# Substitutions in a nanobody designed against a SirB1 domain protein

The target is the Protein SirB1 N-terminal domain-containing protein from Puniceicoccales.

Target sequence: MRAELERLGPVGVSFLREAVLHPESSVGCAARELLESLTGGQPERVFRDFIRSFHYELETGVLLLDRVANPDVGMVDYERFLAEVSDRCRELLLHPSTAWEKCRILNRVIFGEYGFTGDMESFYDPRNSFLSEVVSRRRGIPISLSILYLLVADRCHLELSPIAFPGRFMVGCFLDADPFYIDVFEGGVFRGIEEIEEMLEPYQIELEPAVFAPCPVGEVLARCCRNLVNQYSREGDSDRVRLFTEYVNEFEAAYRLNDE

Starting nanobody, numbered sequentially like the target: EVQLVESGGGLVQPGGSLTLSCAASGFTFSIANMAWYRQAPGKKRELVAGINVYGTTAYMDSVKGRFTISRDNAKNSVYLQMNSLRAEDTAVYYCAASHTDDFLRPESNLYWGQGTLVTVSS

Predicted starting complex, target first:
């Protein structure tokens, strides 16, 4: 495959750009690695092209975003790490088991054994929004830890969903009769709807029911970019504020074109 | 220079109405979540209403059904329509902006206006 694509030159590059957007994450990751070796990498443009494609796959989007700030991050190292974590989860998973029991194992491995936790001390550090930095530091914010959790769950064939609660992005599970939510920022604490409403009671705000539904992948990635605008604004990094603001505008434009 | 400029405050009788406006400049308004906060004398600043980039709104319980938050991205403005005003609504009202969906906590906001006073009394 690689040798034939290299022989095709520009045609092979065009094919790989489409394959980066493949719905299966393993195909997308492999295509991304080959594209980098053939093109020498233009991370800012590659991520912009991804946004404009309106074909969003979470793992692909997160990795392309990460390379905008961390161009030296190797895709092999990323895949090796996630494979290691997921292999450890699978060693402990019992069959048969409920989705709840499987999430308990994921929590033990991700938050217990690997030591991932919320970054309470430097919450607005831009490194908390990039997967490679979250992995190396074992620290993240609700959305980035949720993304990590989802990527591991996918490798364990556990279909979980991103949930965009105000102030606390979480992971949702709808596989069994009663849905539950996983508070990744608090080490994977399981929460029901009533408990989430109770957490928000001090703000005396009533939430729309749609907030409890899965968040579209494009929205997850746009929220990552908005968080980065906020984080770089706090640092006074006007160049990165401009860059990530443009990405947010690109997501909005892509949604408008595809809603009409 | 970032600016959030509130207007529309004033003195009003109980049961009356006011419309607060907040004009924004110096940042990209369309990608910001906007909120109205208020602070009565001797009280903590509290969230009144918020509106995210997609137009989804949230209201504190005591104002739901009486107040309406809205935004106009073409005018870089956010509004608070306040109806059926009560004495307990007396406060300085502040416009705030953030780029995160954590607009529920005041410390998450990047920018604040100087405030506009609303007084509800007979």

All structures and binding effects described here are computed, not measured.

## Step 1. H99F

Binder His99, in CDR3, rests against the target's helical residues Val229 and Asn230. Relative to the starting design, H99F makes the predicted interaction much weaker. The variant cannot be placed reliably on the target, so its contacts offer no explanation, and histidine stays.

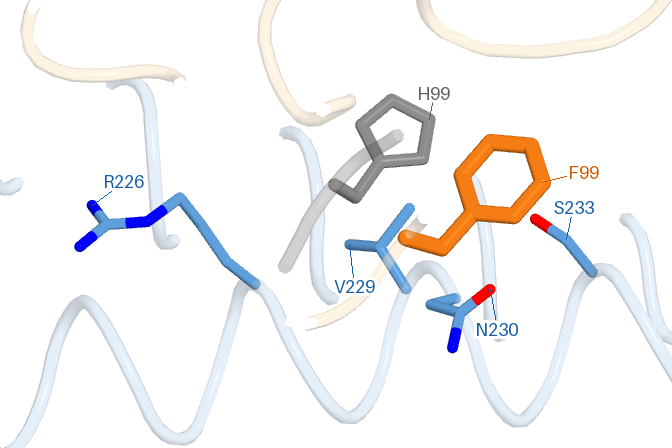
H99F, with the old side chain gray, the new one orange, and target Arg226, Val229, Asn230 and Ser233 blue. These views use one predicted model apiece and draw its polar contacts as dashes; the text goes by what most predictions agree on, which may be fewer bonds.

## Step 2. D101L and E107V

In CDR3, Asp101 forms a salt bridge with target Arg223, and Glu107 has a backbone hydrogen bond with target Arg234. Together, D101L and E107V presumably make the binder far inferior to the starting design. No dependable binding mode emerges. Removing two acidic groups near target arginines may cost electrostatic attraction, although neither substitution is isolated.

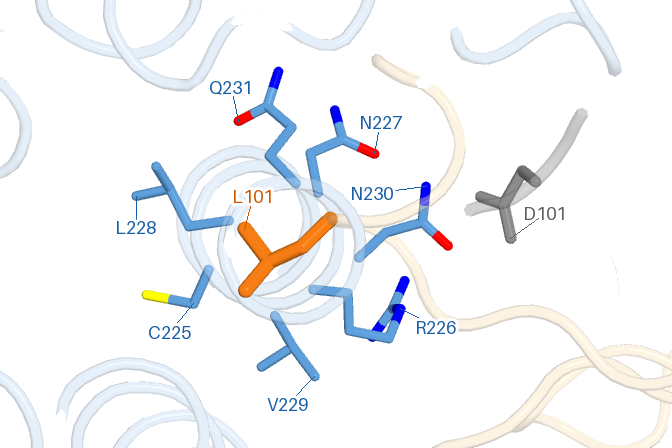
D101L overlaid on the earlier pose, near target Arg226, Asn227 and Asn230.

## Step 3. I31T and D101T

Ile31, in CDR1, lies against target Val229, Thr245 and Val248, while binder Asp101 pairs with target Arg223. The I31T/D101T variant is predicted to be a much worse binder than the starting design. Its placement is uncertain. Threonine offers less nonpolar surface than isoleucine and lacks aspartate's charge, so either change could be responsible.

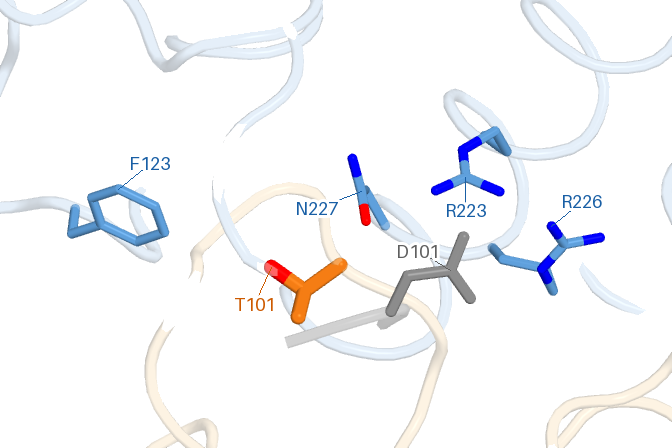
D101T overlaid on the earlier pose, near target Phe123, Arg223, Arg226 and Asn227.

## Step 4. H99A and L104I

Within CDR3, His99 contacts target Val229 and Asn230, and Leu104 meets target Tyr203 and Ile205. Combining H99A with L104I makes computed binding much weaker. The complex is poorly defined. Alanine may leave a gap where the ring sits, and isoleucine's branch near the backbone may fit the hydrophobic patch less well, but the effects cannot be separated.

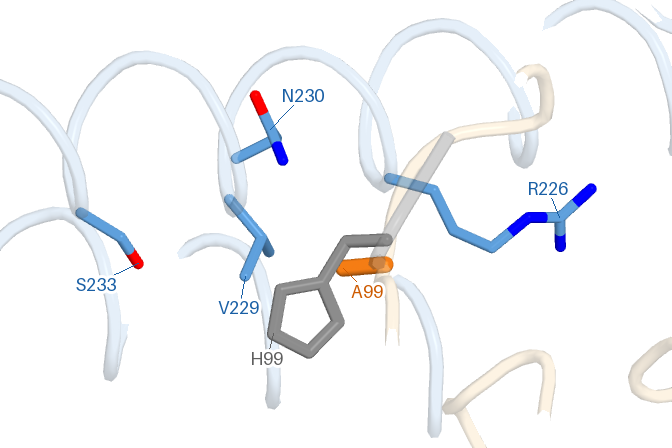
H99A beside target Arg226, Val229, Asn230 and Ser233.

## Step 5. Y54L

Tyr54, in CDR2, leans on target Glu219 and hydrogen-bonds to both it and target Arg226. With Y54L, affinity will probably decrease sharply from that of the starting design. No reliable pose results. Leucine has neither the flat ring nor the hydroxyl, and plausibly suits this charged helical surface poorly.

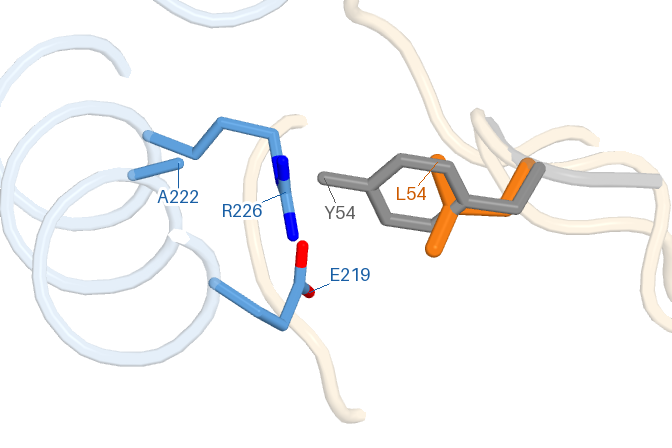
Y54L overlaid on the earlier pose, near target Glu219, Ala222 and Arg226.

## Step 6. S30R and R105F

Ser30, in CDR1, has no persistent target contact, and Arg105, in CDR3, only grazes target Tyr124. Incorporating S30R and R105F is expected to reduce affinity, so the starting design stands. The variant has no well-defined position on the target, and the sparse original contacts do not explain the loss.

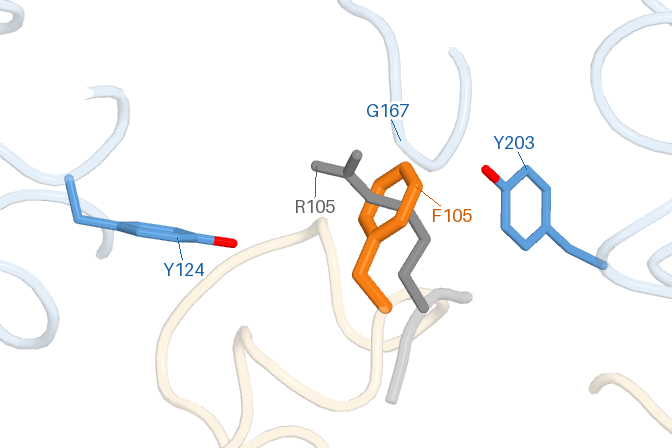
R105F beside target Tyr124, Gly167 and Tyr203.

## Step 7. H99W

This substitution enlarges the ring of binder His99, which contacts target Val229 and Asn230. Relative to the starting design, H99W makes the modelled interaction much weaker. New contacts cannot be assigned with confidence. The bulky indole may be hard to accommodate between this CDR3 loop and the target helix.

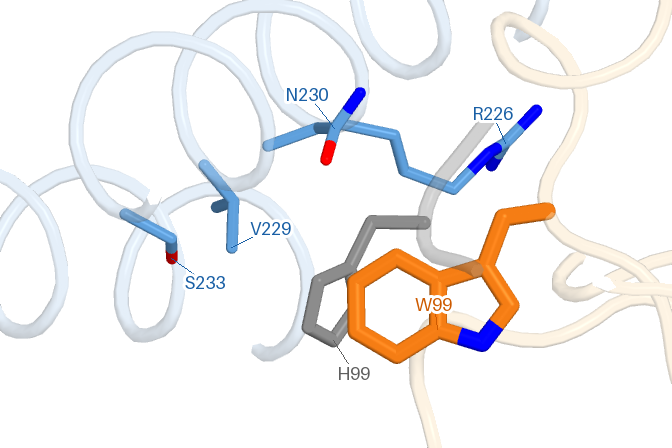
H99W beside target Arg226, Val229, Asn230 and Ser233.

## Step 8. L110W

Leu110, late in CDR3, sits against target Asn230, Ser233 and Arg234. In terms of binding, L110W presumably leaves the nanobody far inferior to the starting design. No trustworthy pose is found. A site that accommodates leucine across one helical turn may be too tight for tryptophan.

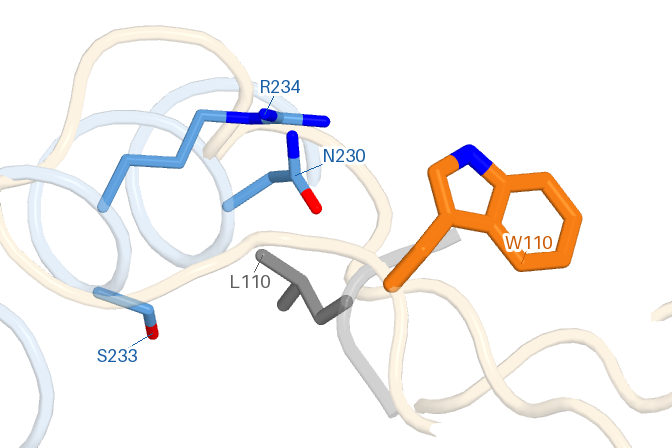
L110W overlaid on the earlier pose, near target Asn230, Ser233 and Arg234.

## Step 9. N109M

Asn109, in CDR3, makes only glancing contact with target Arg234. The N109M variant is predicted to be a better binder than the starting design and becomes the best design so far. Met109 remains just as peripheral, but binder Ser98 gains a hydrogen bond to target Asn230. The benefit may therefore be indirect, arising from how the loop settles.

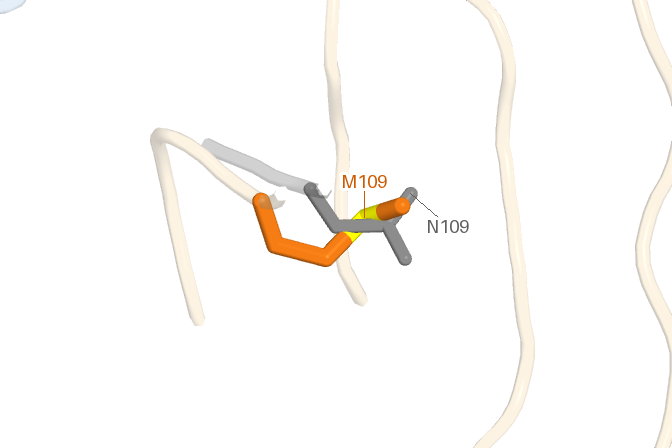
N109M, with no target residue near enough to be drawn.

## Step 10. I31L

In the design carrying Met109, binder Ile31 contacts target Thr245 and Val248. I31L makes predicted binding much weaker, and isoleucine is retained. The variant cannot be positioned reliably. Because the two side chains are similar in size and hydrophobicity, the loss suggests that shape matters here.

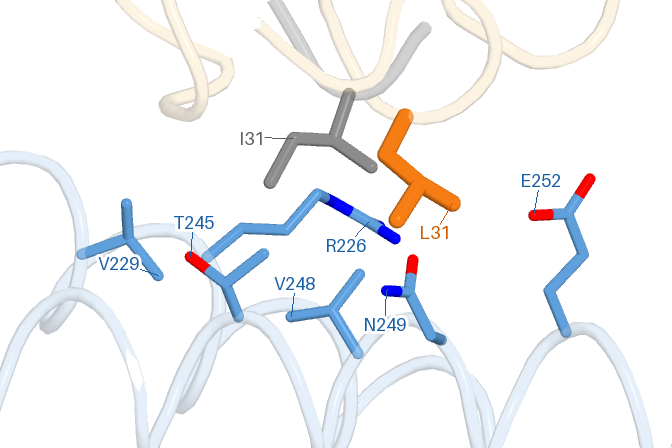
I31L beside target Val229, Thr245, Val248 and Asn249.

## Step 11. E107Q and S108G

CDR3 residues Glu107 and Ser108 each have a backbone hydrogen bond with target Arg234, and Ser108 also hydrogen-bonds to target Tyr124. With E107Q and S108G, affinity will probably stay about level with the best design so far, and the pair is not carried forward.

Gln107 has backbone hydrogen bonds with both target residues, whereas Gly108 only brushes them. Binder Ile31 also gains contact with target Val229. Gains and losses may cancel, and the charge at binder position 107 appears dispensable in this combination.

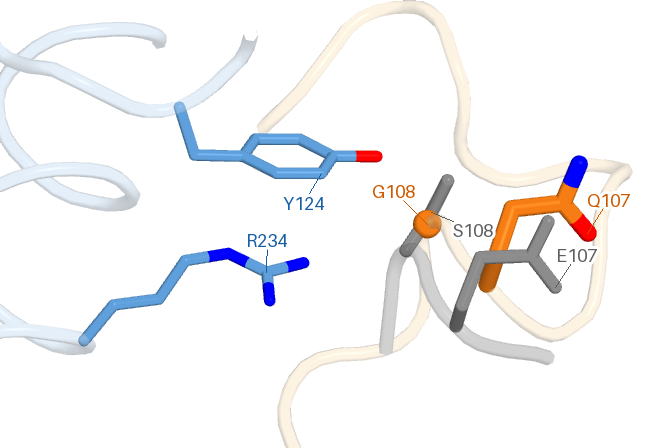
E107Q and S108G beside target Tyr124 and Arg234.

## Step 12. I31Q

A polar amide replaces binder Ile31, which lies against target Thr245 and Val248. Incorporating I31Q is predicted to reduce affinity, so the best design so far is unchanged.

Gln31 keeps target Val248, reaches Glu252 and hydrogen-bonds to Asn249, but leaves Thr245. Binder Thr100 and Ser108 gain packing against target Asn227 and Tyr124, respectively. These additions apparently do not compensate for isoleucine's particular nonpolar fit.

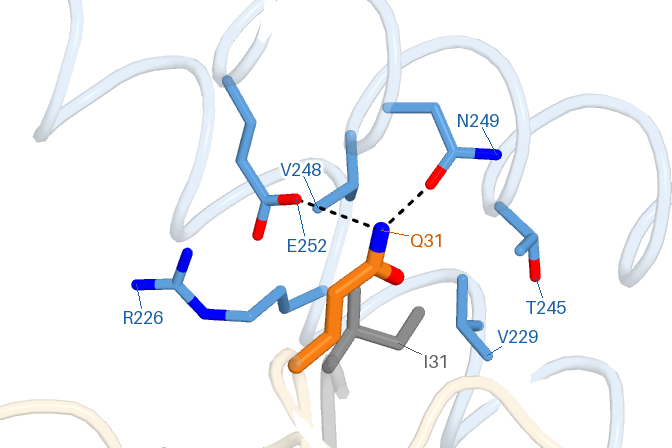
I31Q beside target Thr245, Val248, Asn249 and Glu252.

## Step 13. D101K

This substitution reverses the charge of binder Asp101, the salt-bridge partner of target Arg223. Relative to the best design so far, D101K makes the computed interaction much weaker and is dropped. No credible pose remains. Lysine is probably repelled by target Arg223 and nearby Arg226, and a need for negative charge would also fit steps 2 and 3.

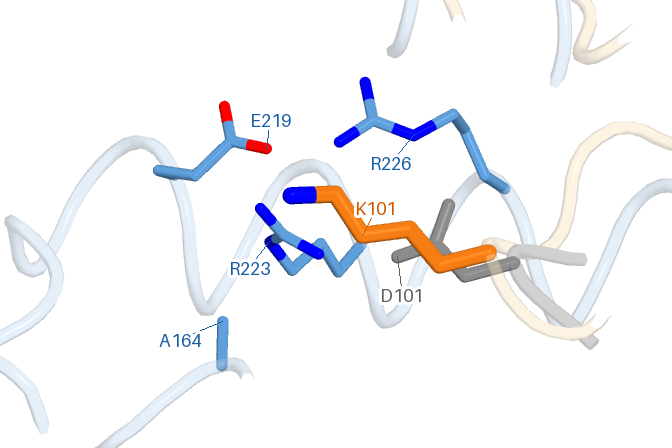
D101K beside target Ala164, Glu219, Arg223 and Arg226.

## Step 14. S30N and T100S

Ser30, in CDR1, lacks a steady partner, while Thr100, in CDR3, contacts target Asn230. S30N with T100S presumably makes the binder superior to the best design so far, and both are carried forward alongside N109M.

Asn30 lightly touches target Asn249 and Glu252, and Ser100 keeps the Asn230 contact. Binder Ile31, framework Leu47 and Asp101 gain packing against target Val229, Tyr203 and Arg223, respectively. The nanobody may seat more closely overall, although neither substitution can be credited alone.

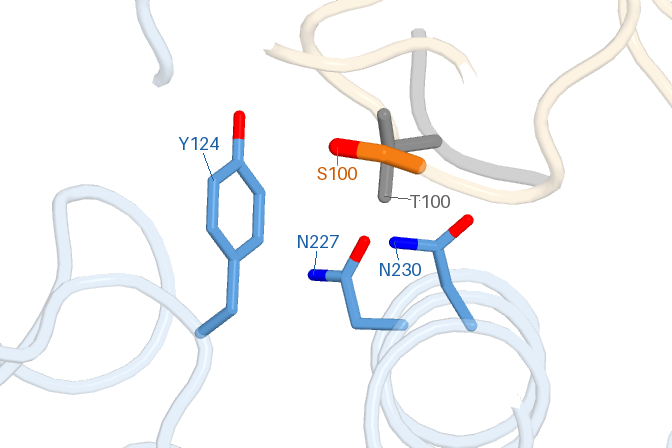
T100S beside target Tyr124, Asn227 and Asn230.

## Step 15. S98V and H99F

In CDR3, Ser98 hydrogen-bonds to target Asn230. Its neighbor His99 rests on target Val229 and Asn230, with a backbone hydrogen bond to the latter. The S98V/H99F variant is predicted to be a much better binder than the best design so far and replaces it.

Val98 scarcely reaches Asn230, while Phe99 keeps histidine's contacts and adds a backbone hydrogen bond to target Arg226. Binder Asp101 gains a salt bridge with that arginine. Hydrogen bonds from binder Tyr54, Tyr59 and Asp101 to target Arg226, Gln204 and Asn227, respectively, are lost.

Since H99F alone fares badly in step 1, its effect appears to depend on context. Valine may shape the loop to accommodate the phenyl ring, but S98V is not tested alone, and the previously retained substitutions could contribute.

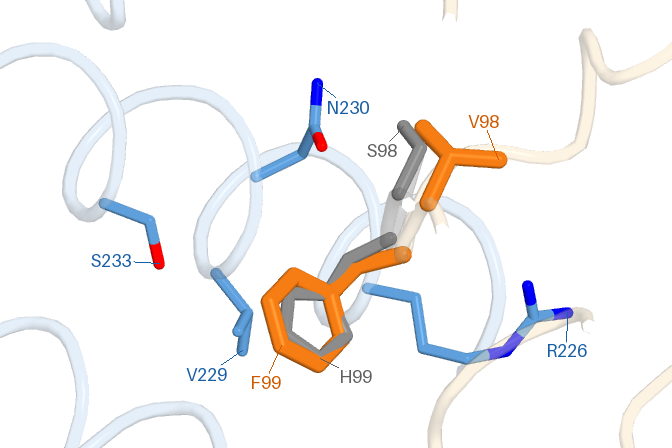
S98V and H99F beside target Arg226, Val229, Asn230 and Ser233.

## Step 16. F99V

Binder Phe99 covers target Val229 and Asn230 and has backbone hydrogen bonds with Arg226 and Asn230. F99V makes modelled binding much weaker than that of the best design so far and is not kept.

Val99 touches target Arg226 and Val229 but loses the hydrogen bonds, and neither it nor binder Ser100 packs against target Asn230. A small, branched side chain probably cannot hold this stretch of loop against the helix as the ring does.

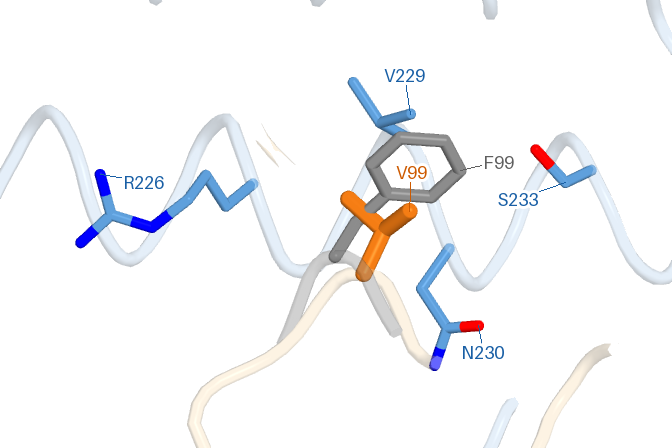
F99V beside target Arg226, Val229, Asn230 and Ser233.

## The overall best design

The best design comes from step 15. It carries S30N, S98V, H99F, T100S and N109M, has a confidently modelled interface, and is predicted to bind far better than the start.

Final sequence: EVQLVESGGGLVQPGGSLTLSCAASGFTFNIANMAWYRQAPGKKRELVAGINVYGTTAYMDSVKGRFTISRDNAKNSVYLQMNSLRAEDTAVYYCAAVFSDDFLRPESMLYWGQGTLVTVSS

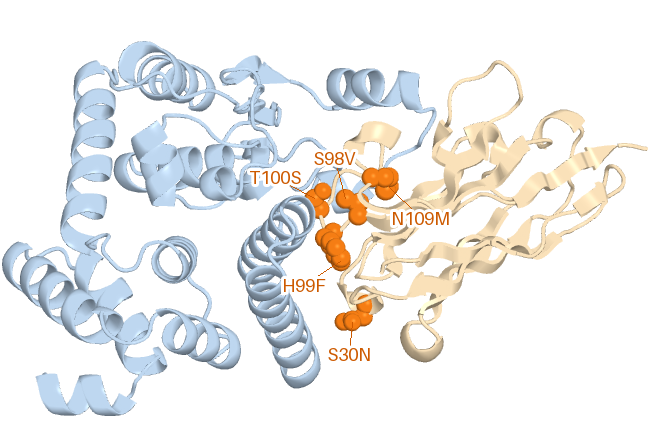
The final complex, with the target pale blue, the binder pale orange and side chains that differ from the start as orange spheres.

## What this target wants from a binder

The predictions favor a CDR3 fitted closely to the target helix running from Arg223 to Arg234. On the binder, this means aspartate at 101 to pair with target Arg223 and Arg226, a small polar residue at 100 against target Asn230, and leucine at 110 beside target Arg234. Position 99 does best with a single aromatic ring over target Val229 and Asn230, with phenylalanine favored only in the company of Val98 and the other retained substitutions.

Around this center, the favored binder keeps Ile31 on the patch formed by target Val229, Thr245 and Val248, aromatic Tyr54 against target Glu219, and hydrophobic Leu104 among target Pro166, Tyr203 and Ile205.

The predictions disfavor a positive charge at binder position 101, tryptophan at 99 or 110, valine at 99, leucine at 54, and leucine or glutamine at 31. They favor preserving the main contacts while adjusting neighboring residues, with each substitution judged in the context of its loop.